A leucine on a loop, just ahead of a helix rich in acidic side chains, is the landmark of this site. The target is a DUF910 domain-containing protein from an unclassified Lactobacillus, and the binder is an 85-residue minibinder whose first and second helices both reach that leucine. All structures and effects described here come from computational prediction, not measurement, and real binding may differ.

Target sequence: MFDVDKIKHYYNVLDLLKEFNIYIHLGSRLDDLELTEVELNRLYRAKLIDKKIYVRAMTIVEGEVRKEKGNE

Starting binder: EDAVRRRLRLILRRVRDLVRRVAEDRSRASIRKVMRILRRIARTIVRKFGRLGDPEVIREFYREILKFIRILRRLLRNDDDDDDD

Co-folded model of the target and the binder:
């Protein structure tokens, strides 16, 4: 369904979640990022997104988390 | 004040939907991570919204977040009855 080549930035991951009526905005960047990880993992375990999409999206989100927790 | 109330109500709806999804999923790792997120929200709500909104609205939001945390904590525990003879 989703094209993995169009998932390049965090906002693309948010758009992916919107397709499942999942809206991320809890008031801080780190909270949003960590919630995004939870939702992506849930969608993958439910087989609603394939491994290629999951790995790409998680890679982007984990990069953003590292930036928030430390200077990377 | 009405904008703060609407914003907090929206956040609560998103948290409620999140808690339901995580409880149905039954992943202990996801439950623990969501609990950590919710605890952070509860700790910071007064700083983020306390000067912008009605204090009673802020307290109501805080209480609702704590209720969700308790739901998740209960799911994580083995609710052992230690009434063994």
């Amino acid at each position: 369904m989703f094209d993995v080549d169009k998932i390049k930035h965090y906002y693309n991951v948010l758009d992916l979640l919107k397709e499942f009526n999942i809206y991320i905005h809890l008031g801080s960047r780190l909270d949003d990022l960590e919630l995004t990880e939870v939702e992506l993992n849930r969608l993958y375990r439910a087989k609603l997104i394939d491994k290629k999409i999951y790995v790409r999206a998680m890679t982007i989100v984990e990069g953003e988390v590292r930036k928030e927790k430390g200077n990377e | 004040e009405d904008a703060v109330r609407r914003r907090l109500r929206l956040i609560l709806r998103r948290v409620r939907d999140l808690v339901r999804r995580v409880a149905e999923d039954r992943s202990r790792a996801s439950i623990r991570k969501v609990m950590r997120i919710l605890r952070r929200i509860a700790r910071t709500i007064v700083r983020k919204f306390g000067r912008l909104g009605d204090p009673e609205v802020i307290r109501e939001f805080y209480r609702e977040i704590l209720k969700f945390i308790r739901i998740l904590r209960r799911l994580l525990r083995n609710d052992d009855d230690d009434d063994d003879d």

The leucine is target L26, in a loop spanning N21 to S28, and the helical part of the site runs from L30 to R45. Each mutant is made from, and compared with, the best design so far, which we call the template.

## K33→A

With K33→A, interaction with the target is predicted to be disfavoured. In the template, this lysine on binder helix 2 lies against target E34 and V38 and forms a salt bridge with E37. Alanine has neither the reach nor the charge, which probably explains why the mutant cannot be placed with confidence. We keep the lysine.

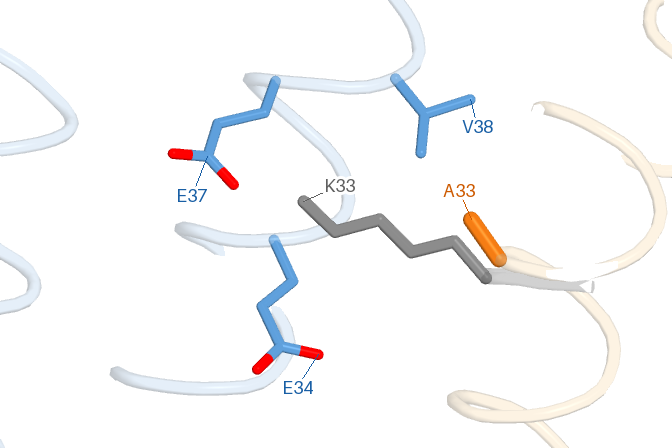
K33→A beside target E34, E37 and V38, with the old side chain in gray, the new one in orange and target residues in blue. Each close-up shows one of several predicted models, with close polar atoms joined by dashes; some don't hold up in repeat predictions, and the text doesn't count them.

## R7→L

R7→L is a predicted loss for binding. Binder R7, on helix 1, only grazes target H25 and G27, yet the leucine mutant has no reliable bound position. Such faint contacts do not explain the result. The template stays as it is.

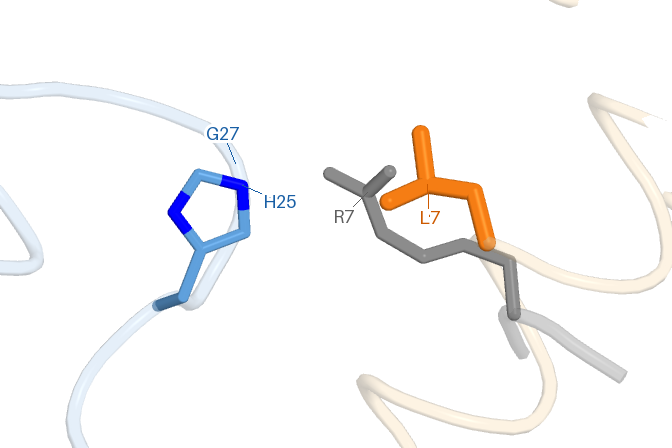
R7→L near target H25 and G27.

## V15→M

As modelled, V15→M makes the binder far less sticky toward the target. The valine, on helix 1, just brushes target L26, and with methionine no convincing complex emerges. A longer side chain may not fit beside the loop, though the contacts alone cannot establish that. Valine stays.

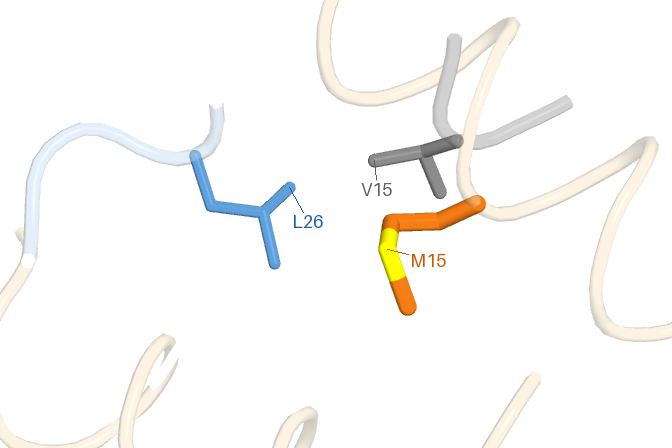
V15→M next to target L26.

## I11→V, R36→M and R40→P

Together, I11→V, R36→M and R40→P are likely to be very detrimental to binding. In the template, binder I11 rests on target L26, and binder R36 has no consistent partner. Binder R40 leans on target L30 and forms salt bridges with D31 and E34.

The mutant's placement is uncertain. Proline is a natural suspect, since it removes a positive charge and can distort helix 2, but we cannot separate the swaps. None is kept.

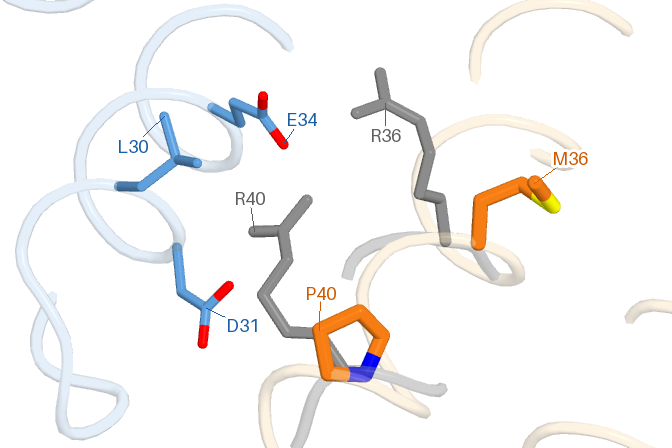
R40→P and R36→M, laid onto the template's pose, with target L30, D31 and E34.

## R21→T

With R21→T, interaction with the target is expected to be strongly disfavoured. This helix 1 arginine forms a salt bridge with target E39 and lies against target R42, despite their like charges. The mutant finds no dependable binding mode, perhaps because a short, branched threonine cannot offer E39 a polar partner. Arginine is retained.

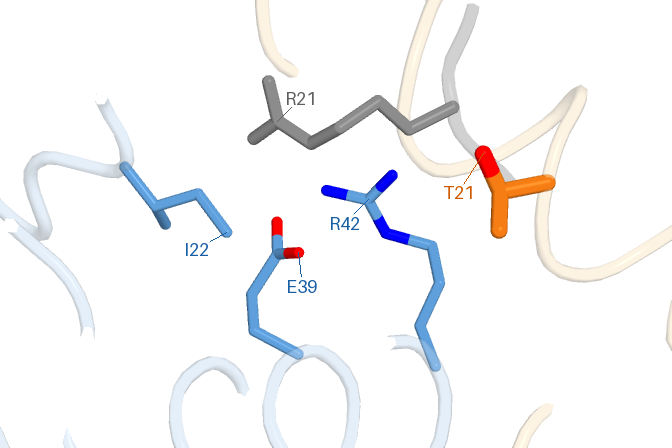
R21→T among target I22, E39 and R42.

## I37→Y

I37→Y is computed to be a loss for binding. The isoleucine, on helix 2, nestles among target D31, E34 and L35, whereas the tyrosine mutant cannot be positioned reliably. An aromatic ring is plausibly too bulky where the helices meet, and the starting design remains the template.

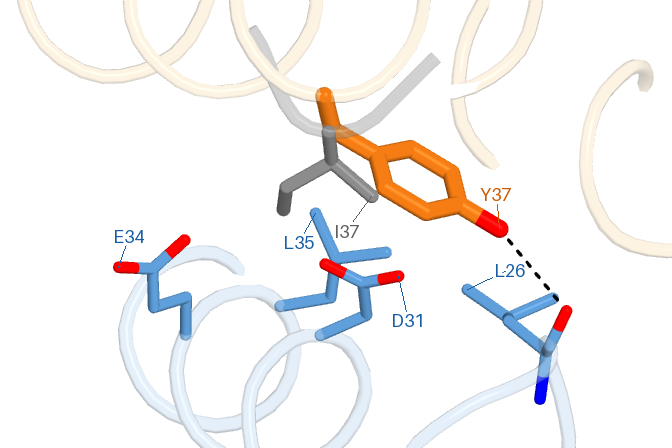
I37→Y with target L26, D31, E34 and L35.

## I41→V

In the prediction, I41→V makes the binder stickier toward the target. Isoleucine at this helix 2 position touches target L26; valine holds that contact and also meets target D31. Trimming one carbon may let the helix settle closer while keeping a hydrophobic surface against the leucine. This mutant becomes the template.

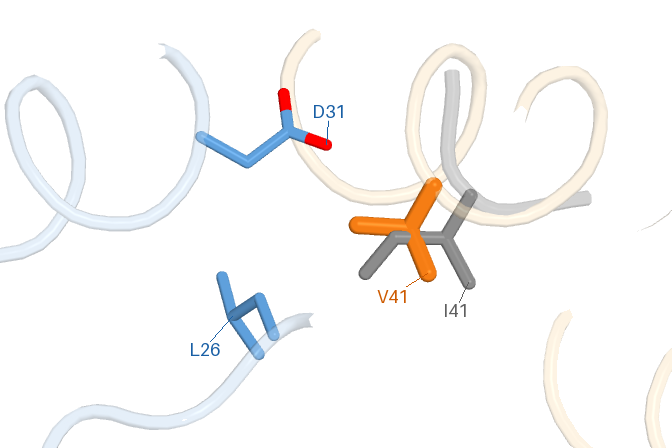
I41→V beside target L26 and D31.

## R14→T

Relative to the new template, R14→T is likely to benefit binding. The arginine, on helix 1, lies against target Y23. Threonine instead sits against target H25 and L26 and hydrogen-bonds to the H25 backbone, while binder I37 loses touch with target L35.

A short hydroxyl side chain suits a loop with backbone groups available for pairing. That fit may account for the gain in this template, though it need not hold in other surroundings. T14 is carried forward.

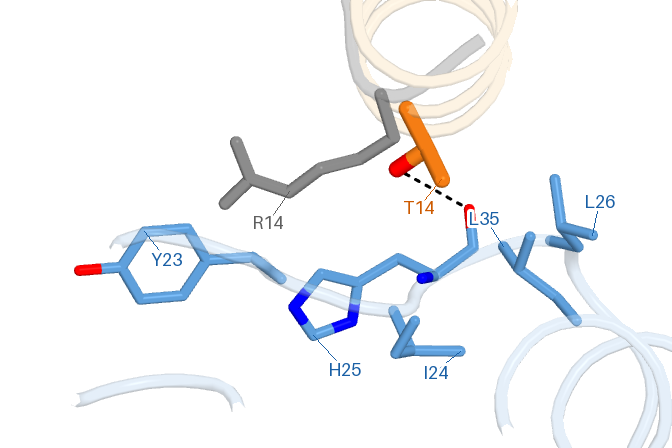
R14→T with target Y23, I24, H25, L26 and L35.

## L18→Y

With L18→Y, the modelled interaction is heavily disfavoured. The leucine, on helix 1, meets target L35. Tyrosine keeps that contact and extends to target V38 and E39, but binder V34 comes away from V38. The ring seems to act as a wedge, reaching more of the target at the expense of the packing next door. The swap is dropped.

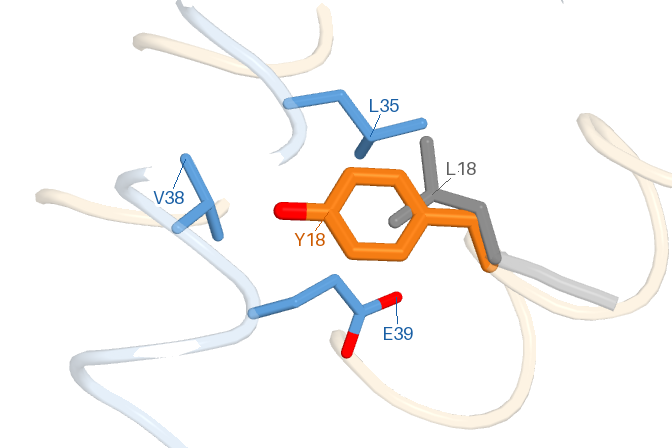
L18→Y against target L35, V38 and E39.

## D25→E

D25→E is an expected loss for binding. Either acid at this helix 1 position lies against target R42 and forms a salt bridge with R45. The differences are remote: binder R40 leaves target L30, and binder K48 loses its hydrogen bond to the backbone of target G27. Holding the same bridge with a longer side chain may shift the whole binder. We keep aspartate.

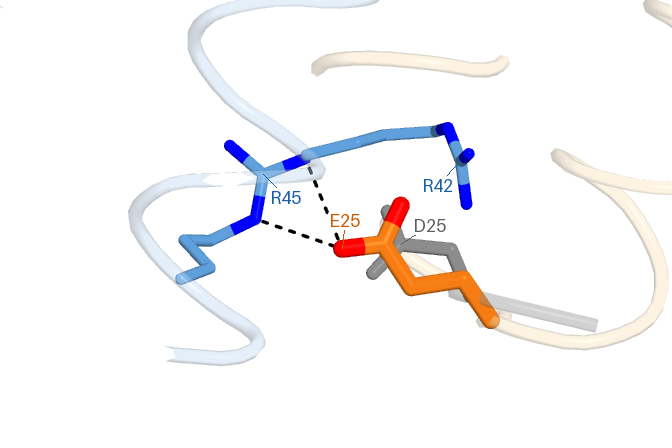
D25→E beside target R42 and R45.

## R7→E, L10→I and S27→N

R7→E, L10→I and S27→N jointly render the binder stickier toward the target, as computed. On helix 1, R7 has no stable contact in the template, whereas E7 rests against target H25 and hydrogen-bonds to it. Binder position 10 touches that histidine as either leucine or isoleucine. In the binder's loop, N27 lies against target R45, which serine only skims.

Glutamate is a reasonable hydrogen-bond acceptor for histidine, and asparagine offers more reach than serine, but no single swap can take the credit. All three enter the template.

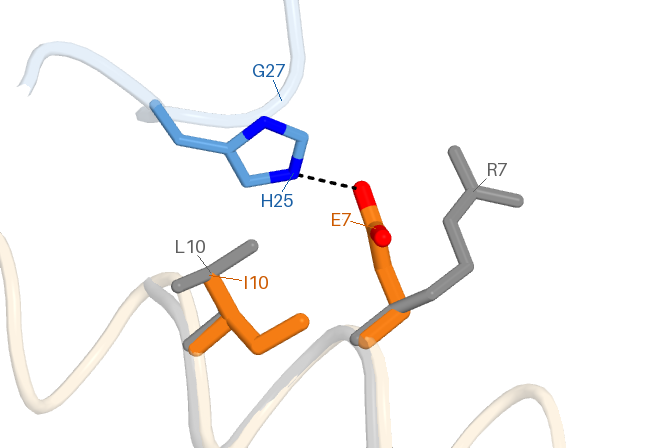
R7→E and L10→I near target H25 and G27.

## L18→A

L18→A is predicted to be beneficial relative to the template. Alanine still touches target L35, and contacts appear elsewhere: binder T14 reaches target I24, and binder I37 meets target D31 and L35. Taken with the tyrosine result, this suggests that a small residue here lets both binder helices seat more closely. Alanine is carried forward.

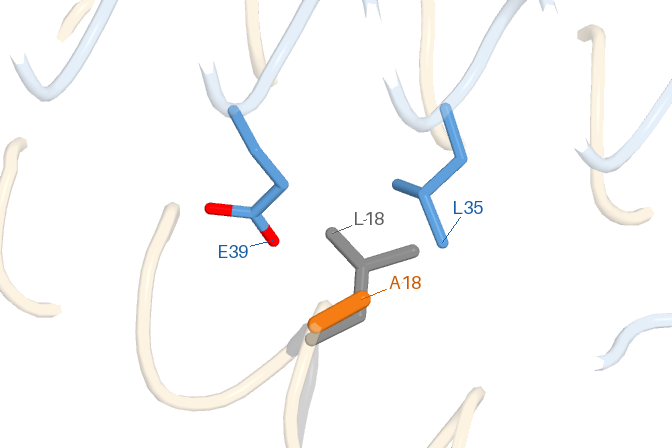
L18→A with target L35 and E39.

## T14→I

With T14→I, the predicted interaction is essentially unaffected. Isoleucine gives up the hydrogen bond to the target H25 backbone, but still touches I24, H25 and L26 and adds Y23. Binder I11 slips off target G27. Broader packing may offset these losses, so the hydrogen bond looks dispensable. The template keeps threonine.

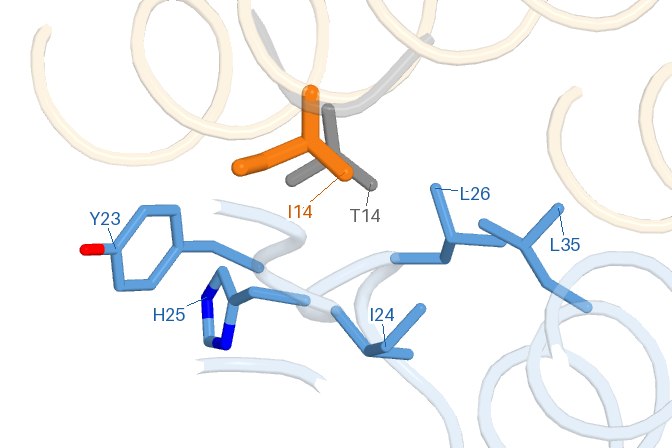
T14→I with target Y23, I24, H25, L26 and L35.

## R21→N

R21→N is modelled as roughly binding-neutral. Asparagine replaces the salt bridge to target E39 with a hydrogen bond and stays against target R42, now without a like charge beside it. Packing with target I22 and E39 is lost, as is the contact of binder I11 with target G27.

A polar link to E39 may therefore matter more than charge. Threonine might miss that link, although it is tested in an earlier template. Arginine stays.

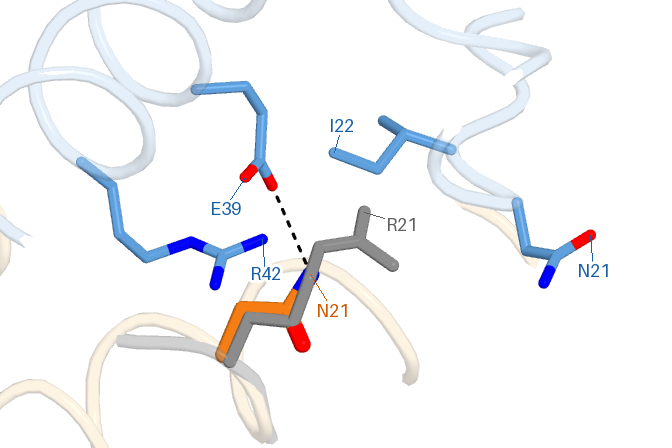
R21→N among target N21, I22, E39 and R42.

## A18→S

A18→S is expected to leave the binder about as sticky as before. Serine touches target L35 just as alanine does, which fits the idea that small size matters more here than hydrophobicity. The template is unchanged.

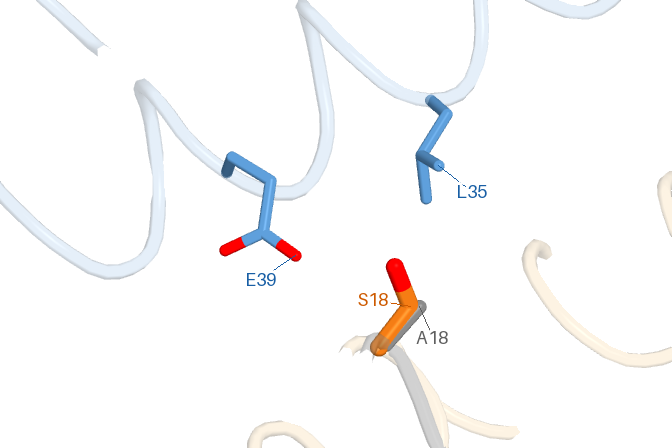
A18→S near target L35 and E39.

## I11→E

Relative to the template, I11→E is likely to be about neutral for binding. Glutamate on helix 1 keeps isoleucine's contacts with target H25 and L26 but not G27. On helix 2, R40 no longer packs against target D31, and V41 parts from target L26 and D31. The contacts do not explain why these losses cost so little. Isoleucine is retained.

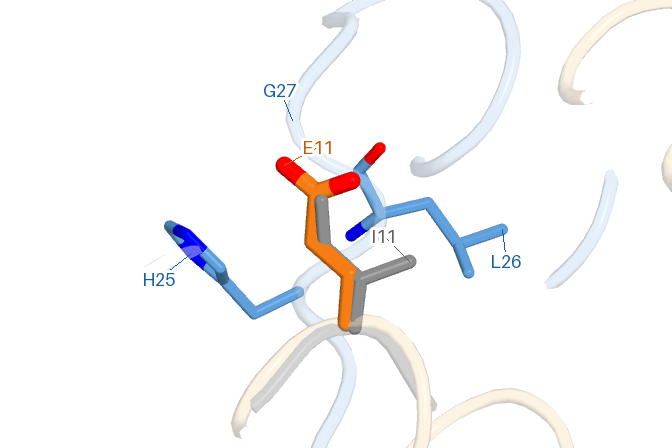
I11→E beside target H25, L26 and G27.

## T14→R

With T14→R, which restores the starting residue, the computed interaction is largely unaffected. Arginine lies against target Y23 and H25, giving up threonine's backbone hydrogen bond and its packing with I24 and L26. Threonine's earlier advantage thus appears to depend on context, and the swaps adopted since may hold the loop well enough without it. We stay with threonine.

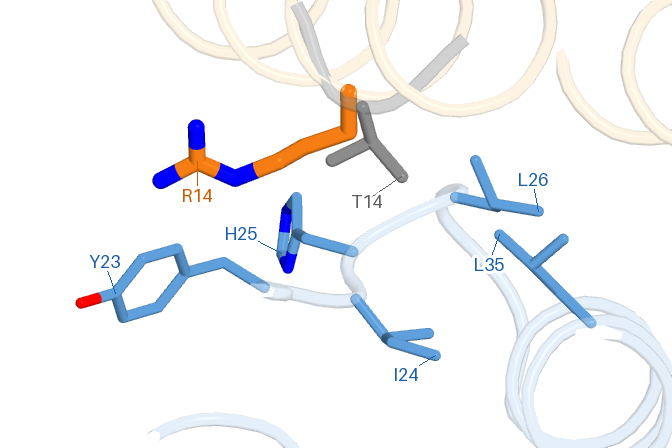
T14→R with target Y23, I24, H25, L26 and L35.

## V34→I

V34→I is predicted to be close to binding-neutral. Both side chains reach from helix 2 to target V38, so the extra carbon seems to be accommodated without finding a new partner. Valine remains in the template.

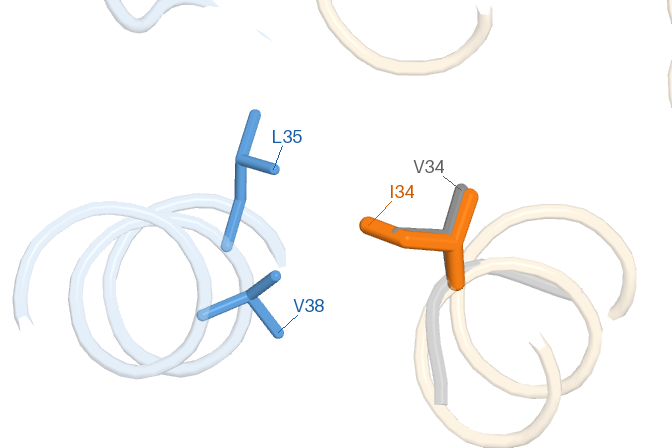
V34→I next to target L35 and V38.

## T14→G, A18→R and R21→Y

As modelled, T14→G, A18→R and R21→Y together make the binder much less sticky toward the target. Glycine loses threonine's hold on the target loop. Binder R18 touches target I22, L35 and E39 and takes over the salt bridge to E39, while binder Y21 retains only the contact with target R42.

Glycine may loosen helix 1, and bulk at position 18 recalls the L18→Y mutant, but the blame cannot be assigned to one swap. None is adopted.

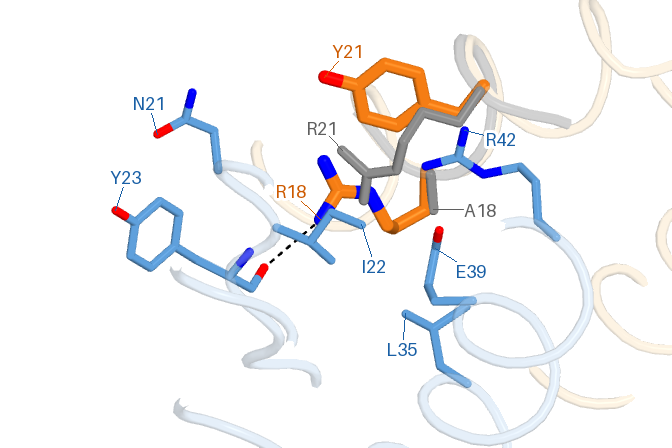
A18→R and R21→Y with target N21, I22, Y23, L35, E39 and R42.

## The resulting design

The best design overall carries R7→E, L10→I, R14→T, L18→A, S27→N and I41→V. It is predicted to be a far better binder than the starting design, and its interface is modelled with confidence.

Final binder: EDAVRRELRIILRTVRDAVRRVAEDRNRASIRKVMRILRRVARTIVRKFGRLGDPEVIREFYREILKFIRILRRLLRNDDDDDDD

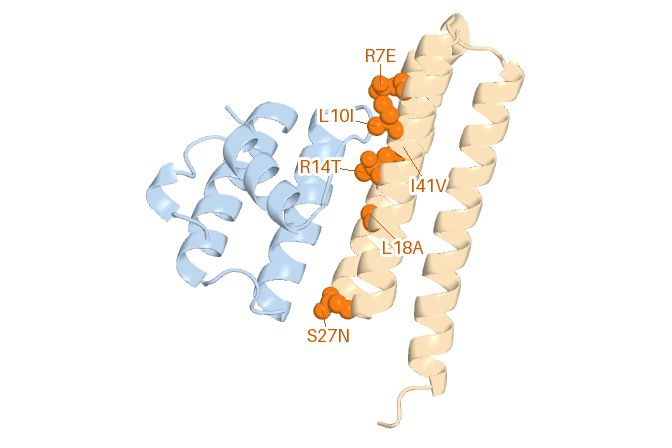
The whole final complex, with the target in pale blue, the binder in pale orange and side chains that differ from the start as orange spheres.

## What this target wants

Along the target helix, the predictions favour complementary charges. Binder K33 pairs with target E37, and binder R40 with target D31 and E34, although R40 is never swapped alone. Binder position 21 seems to need a polar partner for target E39, with arginine or asparagine serving. At binder position 25, aspartate is preferred to glutamate opposite target R45, which binder N27 and S30 also meet.

In the middle of the interface, they favour compact side chains: alanine or serine at binder position 18 against target L35, valine at 41 against target L26 and D31, isoleucine at 37, and valine or isoleucine at 34 against target V38.

The target loop is held by binder E7, I10, I11 and T14 around H25, and by binder K48 at the G27 backbone. In the final template this region is fairly forgiving, accepting isoleucine or arginine at binder position 14 and glutamate at 11.

The predictions argue against alanine at binder position 33, threonine at 21 and leucine at 7, and especially against added bulk at 15 and 18, with tyrosine at 37 also unfavourable. Proline and glycine within the contacting helices are suspect too, though the evidence comes only from combined swaps.